# Interface changes in a minibinder against a HlyB C-terminal domain protein

The binder covered the edge of a β-strand, and a little of the surrounding surface, on the haemolysin activator HlyB C-terminal domain-containing protein from Limnohabitans sp. 2KL-1. All structures and binding effects described here were predicted by computation, and none was measured in a laboratory.

Target sequence: MGSDVGTYRYAEVTVQWCHALYEPGFWQFKASGLIRFKPSGELSSLDRFYLGGQDTVRGYSLGSASGDQGVLAQLEMRRSLRYAGLVSGEAYAFLDWGTAQDPAKSASDRLRSAGLGAQLKVNDTLGVDVMASRQLAPHLTSPTRVMVRLVLSH

Starting 63-residue minibinder: GREEVIYLPGPNPPDPDEPPENYPSYLPIIFRFYDKDGKLKDELEFIYYPDSDSLVIKRYWED

In silico complex, binder last:
């Protein structure tokens, strides 16, 4: 059994730029990137880099692309929704892009999507997120999707 | 785990104890290093604040 003190098998780097504009309505811009690098070997399925799903390339199913290495980039713009005293929230738009490389394959899988949505606070404990997404390339199963998510807070 | 914080202030610097989202612009850069079992072994976080040209560096690691 080799013991390599301080030896790492893979690394991830995340970079974000977050910027708020205050007037005439509150706008927020976010640009994000993530790079996973693995110099050698294969990871177990639990440690692989997966793309697709709500947290990576929205509009694709979880695991639509996977590998040991890859890159994710996300751009998002949000604007506070104006209220009549009953509903508060944010409207948003996004662009997601990612690629994953499997060392057993010669080519990388690439995913690109865009969409828009709104997060609404119904009351102090309940929120709703509605999102429409479009798979830009490739077009896999159900390339246009609508998601509704309930969010509970205590 | 062990941690270390380094603060490199520019003009009108942020309070390093405040969350970065309290400021209009911030740019976190995080390096994470994992072992073969997927366990985090070392983390290096840089938070750059462009409005004040300030940098907060935080490191967390396991012995």

The binder's second strand paired with target residues R9 to A20. Binder Y26, P28, I30, R32 and Y34 supplied backbone hydrogen bonds. The alternating side chains L27, I29, F31 and F33 formed a hydrophobic row against target W17, V15, V13 and A11, respectively. Each trial altered the baseline, meaning the best design so far.

## Trial 1: I29Y and D37A

With I29Y and D37A, predicted affinity fell sharply. Binder I29 had rested against target V15, while loop residue D37 had only grazed target D47. No reliable complex emerged. Tyrosine may have crowded the hydrophobic row, but its effect was not isolated.

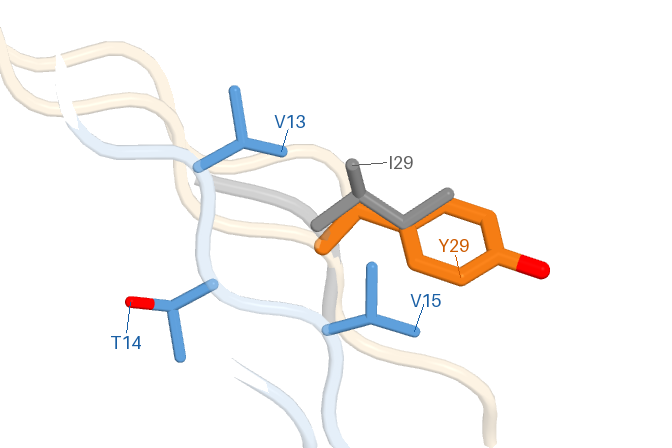
I29Y beside target V13, T14 and V15, with the old side chain gray, the new one orange and target residues blue. The close-ups each come from a single predicted structure, whose polar contacts are dashed; the text follows the consensus of the predictions, so the two can differ.

## Trial 2: R32Q and D37M

The R32Q and D37M variant was inferior by the score. Binder Q32 kept the backbone bond to target E12, M37 made no stable contact, and S25 gained packing against target H19. These small differences did not explain the decline.

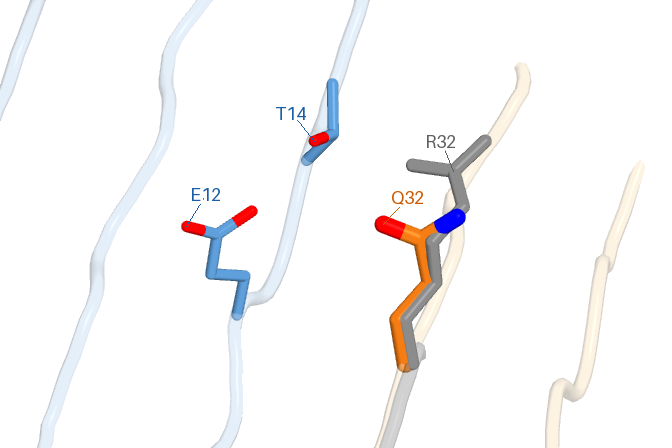
R32Q with target E12 and T14.

## Trial 3: L27W and F31W

Introducing L27W and F31W lowered predicted affinity greatly. The original side chains had met target W17 and V13, and the variant could not be placed with confidence. Two tryptophans may have been too bulky for this row.

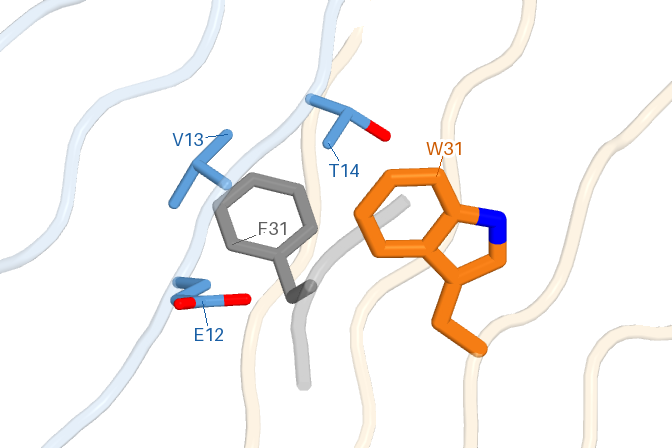
F31W, overlaid on the earlier design's pose, with target E12, V13 and T14.

## Trial 4: L27F and F33Q

L27F with F33Q was far inferior by the score. Binder L27 had contacted target W17, and F33 had covered target Y8 and A11. The new binding mode was uncertain, plausibly because polar glutamine replaced an aromatic ring at a nonpolar patch.

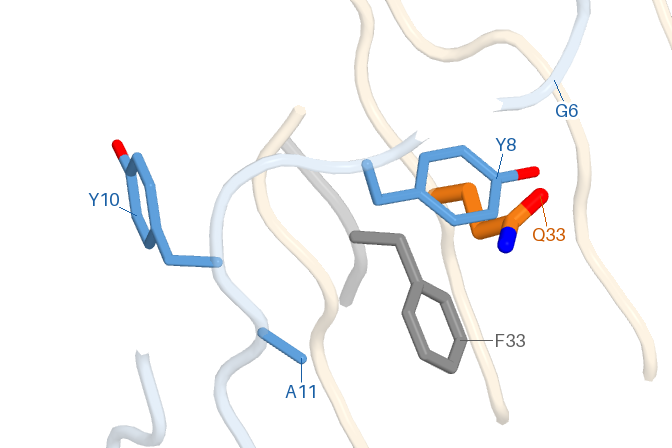
F33Q, overlaid on the earlier design's pose, with target G6, Y8, Y10 and A11.

## Trial 5: I29L and I30P

After I29L and I30P, predicted affinity fell steeply. Binder I29 had touched target V15 and I30 had paired with target T14, but the variant gave no dependable complex. Proline lacks an amide hydrogen, so it probably interrupted strand pairing here, although the starting design accommodated one at position 28.

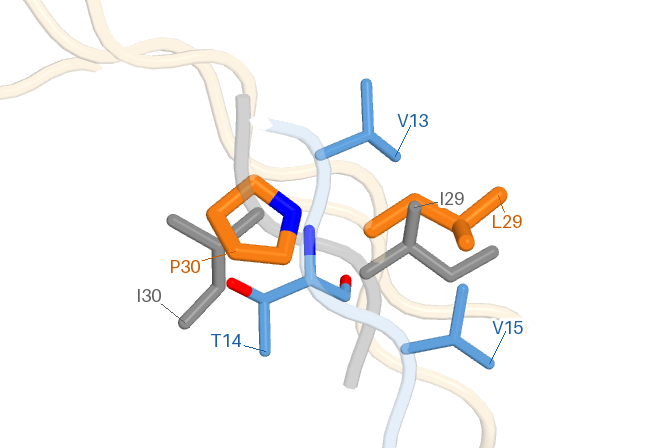
I30P and I29L with target V13, T14 and V15.

## Trial 6: S25N and I30S

S25N and I30S raised predicted affinity, and both entered the baseline. Binder N25 kept the hydrogen bond to target H19 and added one to the backbone of target A20. Binder S30 stayed paired with target T14, which gained a hydrogen bond from binder R32. The longer amide may have improved reach while the small serine made room for arginine, though neither was tested alone.

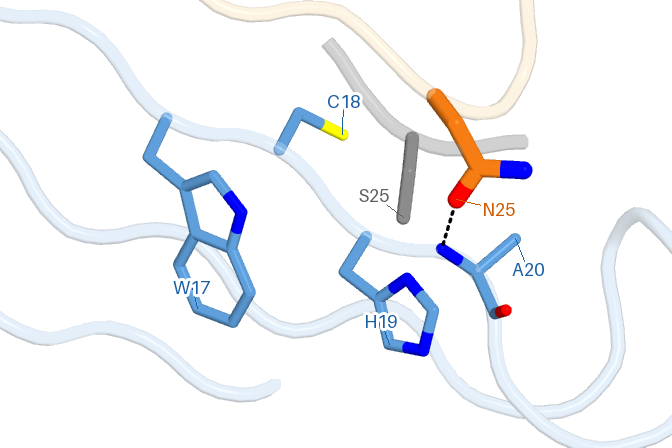
S25N with target W17, C18, H19 and A20.

## Trial 7: F31W and K36F

The F31W and K36F variant scored far below the new baseline. Binder W31 touched target F37 as well as V13, and F36 still met target R9. However, binder N25 exchanged its bonds to target H19 and A20 for one to W17, and binder G38 lost a backbone hydrogen bond to target D47. The added bulk may have shifted the strand.

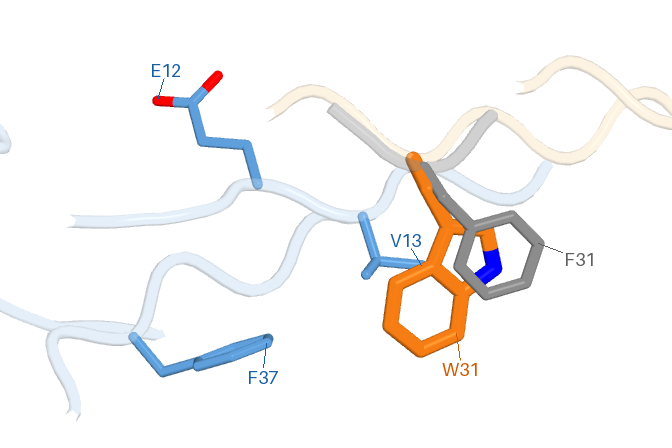
F31W with target E12, V13 and F37.

## Trial 8: N25V and R32L

N25V and R32L brought a large fall in predicted affinity. Neither aliphatic side chain could replace the hydrogen bonds from binder N25 to target H19 and A20, or from binder R32 to target T14. Their loss may explain why no convincing complex formed.

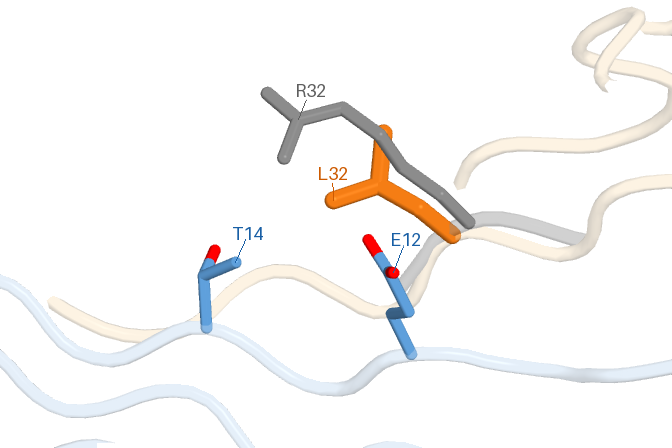
R32L with target E12 and T14.

## Trial 9: Y34L and K36L

Combining Y34L and K36L gave a design inferior by the score. Both leucines retained their predecessors' contacts around target R9, Y10 and E12. Elsewhere, binder R32 formed a salt bridge with target E12, and binder S30 took over its hydrogen bond to target T14. Binder N25 again left target H19 and A20 for W17, which may have outweighed those gains.

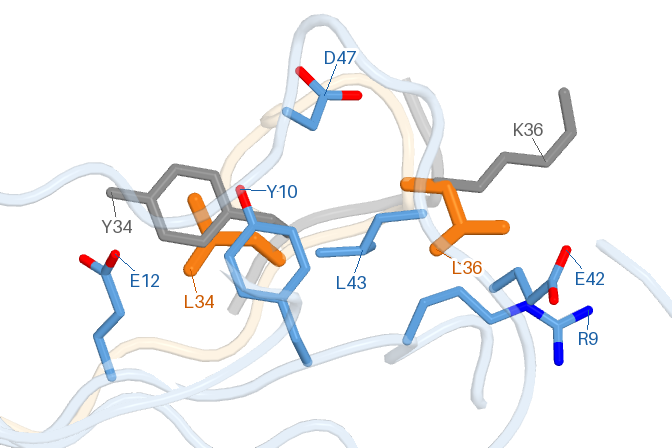
Y34L and K36L with target R9, Y10, E12, E42, L43 and D47.

## Trial 10: N25I and F31I

With N25I and F31I, predicted affinity dropped markedly, and the binder's placement was unresolved. Isoleucine could not reproduce the amide's bonds to target H19 and A20, and it offered target V13 a smaller, branched surface in place of a ring. Either loss could have mattered.

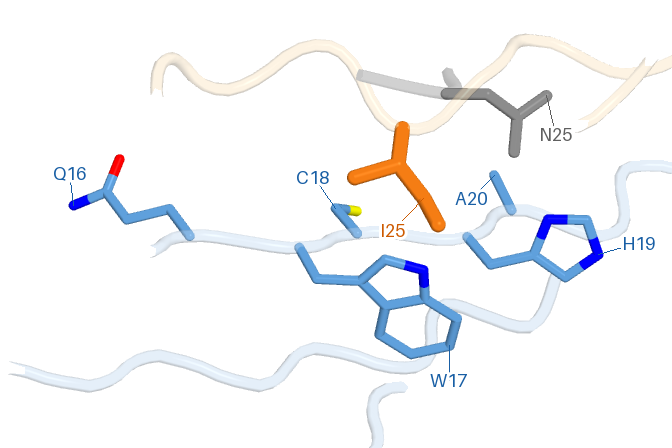
N25I with target Q16, W17, C18, H19 and A20.

## Trial 11: I29L and F33Q

I29L paired with F33Q was far inferior by the score and yielded no trustworthy complex. Both changes altered the row facing target V15, A11 and Y8. This second decline involving F33Q suggested that the ring mattered, although I29L had also appeared in an inferior variant.

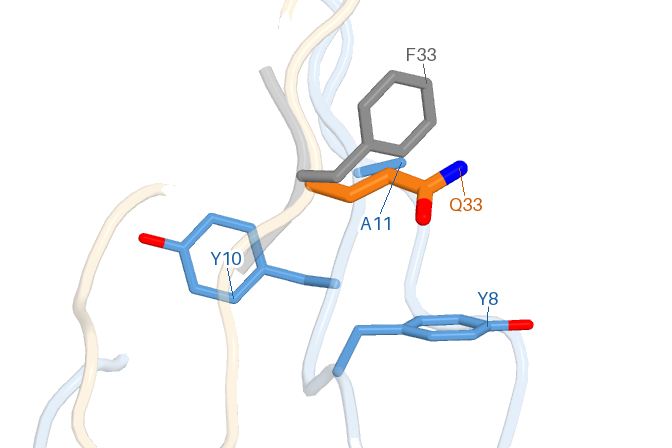
F33Q with target Y8, Y10 and A11.

## Trial 12: P28I and D37P

The P28I and D37P variant was superior by the score and became the baseline. Binder I28 kept the backbone pairing with target Q16 but not the packing, while P37 settled against target D47. Binder K36 lost contact with target R9, and binder G38 lost its bond to target D47. Isoleucine supplies an amide hydrogen and favors strands, so it may have regularized the pairing, while proline may have stiffened the loop.

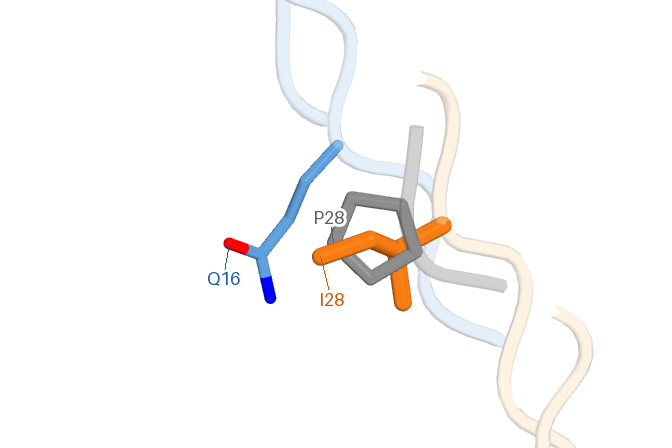
P28I with target Q16.

## Trial 13: Y26W and I28V

Y26W and I28V left predicted affinity essentially unchanged and were not retained. Backbone bonds to target C18 and Q16 persisted, and binder W26 spread onto target Q16. These positions apparently tolerated conservative replacements.

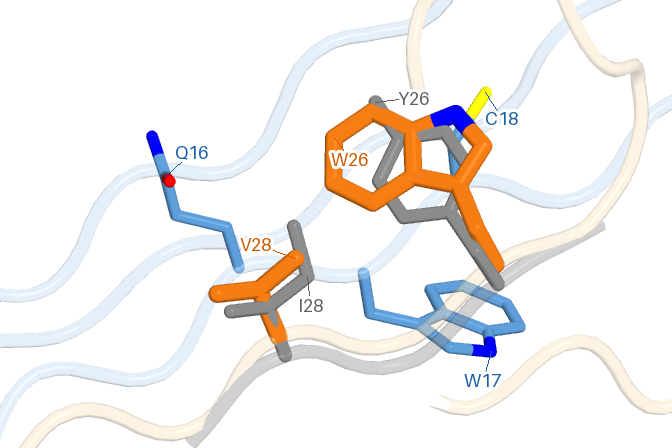
Y26W and I28V with target Q16, W17 and C18.

## Trial 14: I29E and D42N

Following I29E and D42N, predicted affinity fell. Binder E29 only brushed target T14 and V15, consistent with a charged group suiting this nonpolar site poorly. On the binder's third strand, N42 lost both the hydrogen bond and the packing with target Y8, a second possible cause.

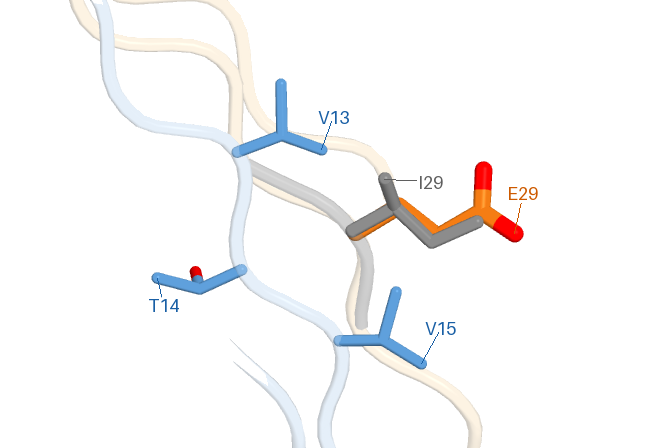
I29E with target V13, T14 and V15.

## Trial 15: L27F and D35G

L27F with D35G scored about level with the baseline, which stayed in place. Binder F27 reached target V15 as well as W17, while G35 remained peripheral. Binder I28 and I29 gained packing against target Q16 and V13 without net benefit. The tolerance of L27F here pointed toward F33Q as the likelier problem in trial 4.

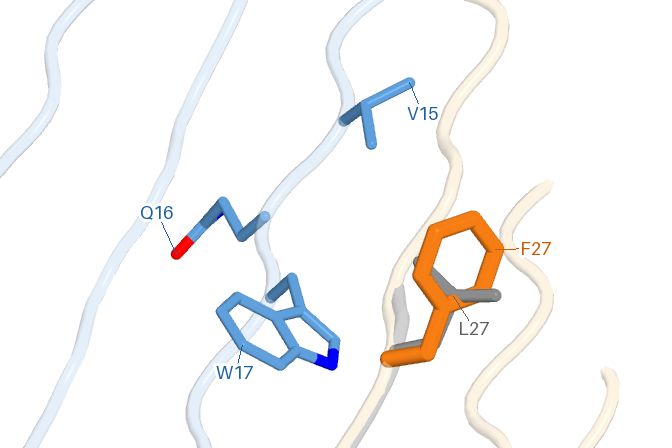
L27F with target V15, Q16 and W17.

## Trial 16: N25T and Y26V

N25T and Y26V lowered predicted affinity. Binder T25 bonded to target H19 but not A20, and V26 kept only its backbone pairing with target C18. Binder P24 also lost its backbone bond to target A20. This end of the pairing may have loosened, despite new contacts from binder Y23 to target Y22 and F26.

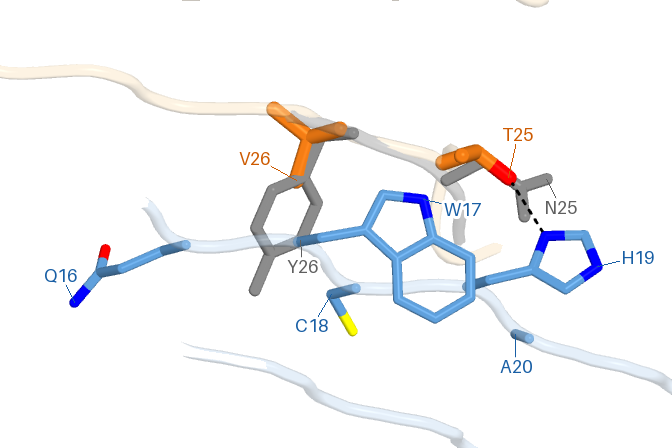
N25T and Y26V with target Q16, W17, C18, H19 and A20.

## Trial 17: E21M and D35E

With E21M and D35E, predicted affinity held steady, and neither change was kept. Binder loop position 21 lost a marginal contact with target Q16, and E35 merely skimmed target T7, Y8 and R9. Both positions appeared to contribute little.

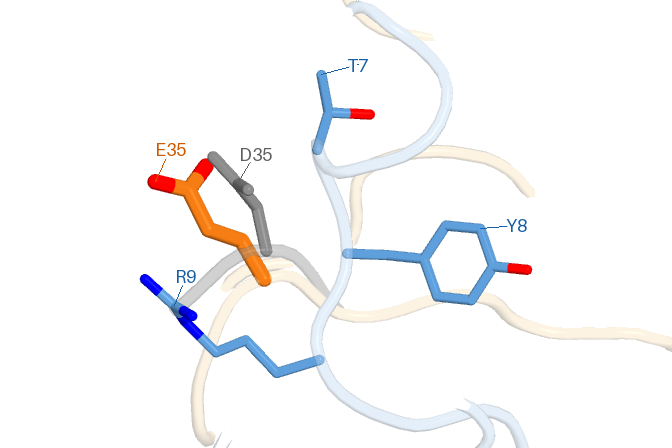
D35E with target T7, Y8 and R9.

## Trial 18: L27H and R32V

The L27H and R32V variant was far inferior by the score. Binder H27 still met target W17, and V32 stayed paired with target E12, but the hydrogen bond to target T14 disappeared. That loss, or greater polarity in the hydrophobic row, may have outweighed new packing by binder I28 and I29 against target Q16 and V13.

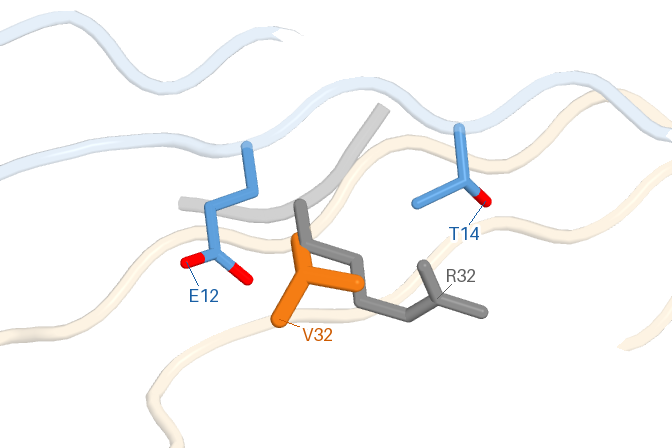
R32V with target E12 and T14.

## Final design: S25N, P28I, I30S and D37P

The best design came from trial 12 and was far superior to the start by the score, with a confidently predicted interface.

Final sequence: GREEVIYLPGPNPPDPDEPPENYPNYLIISFRFYDKPGKLKDELEFIYYPDSDSLVIKRYWED

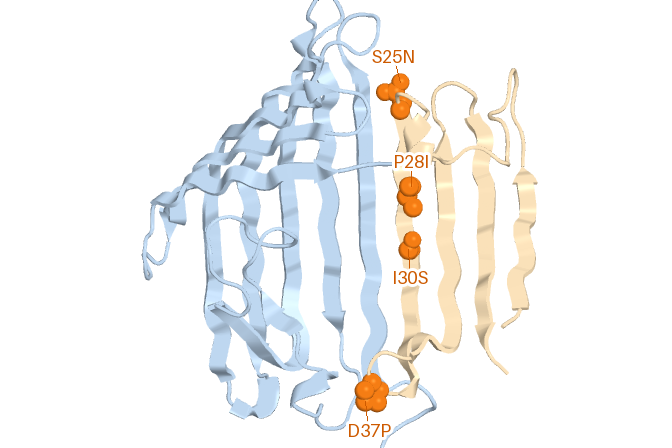
The final complex, with the target pale blue, the binder pale orange and side chains that differ from the start as orange spheres.

Because changes were always paired, the preferences of individual positions remained inferences. The predictions favored a continuous binder strand, hydrogen-bonded along target R9 to A20 through binder positions 24, 26, 28, 30, 32 and 34. They also favored a hydrophobic row on the binder: leucine or phenylalanine at 27, isoleucine at 29, and phenylalanine at 31 and 33.

Around that core, the preferred polar contacts ran from binder N25 to target H19 and A20, from binder R32 to target T14, and from binder D42 to target Y8. The best-scoring binders also had aromatics at 26 and 34, a β-branched residue at 28, serine at 30 and proline at 37. Designs scored lower when they carried aliphatic residues at 25 or 32, polar residues in the hydrophobic row, tyrosine or leucine at 29, tryptophan or isoleucine at 31, or proline at 30.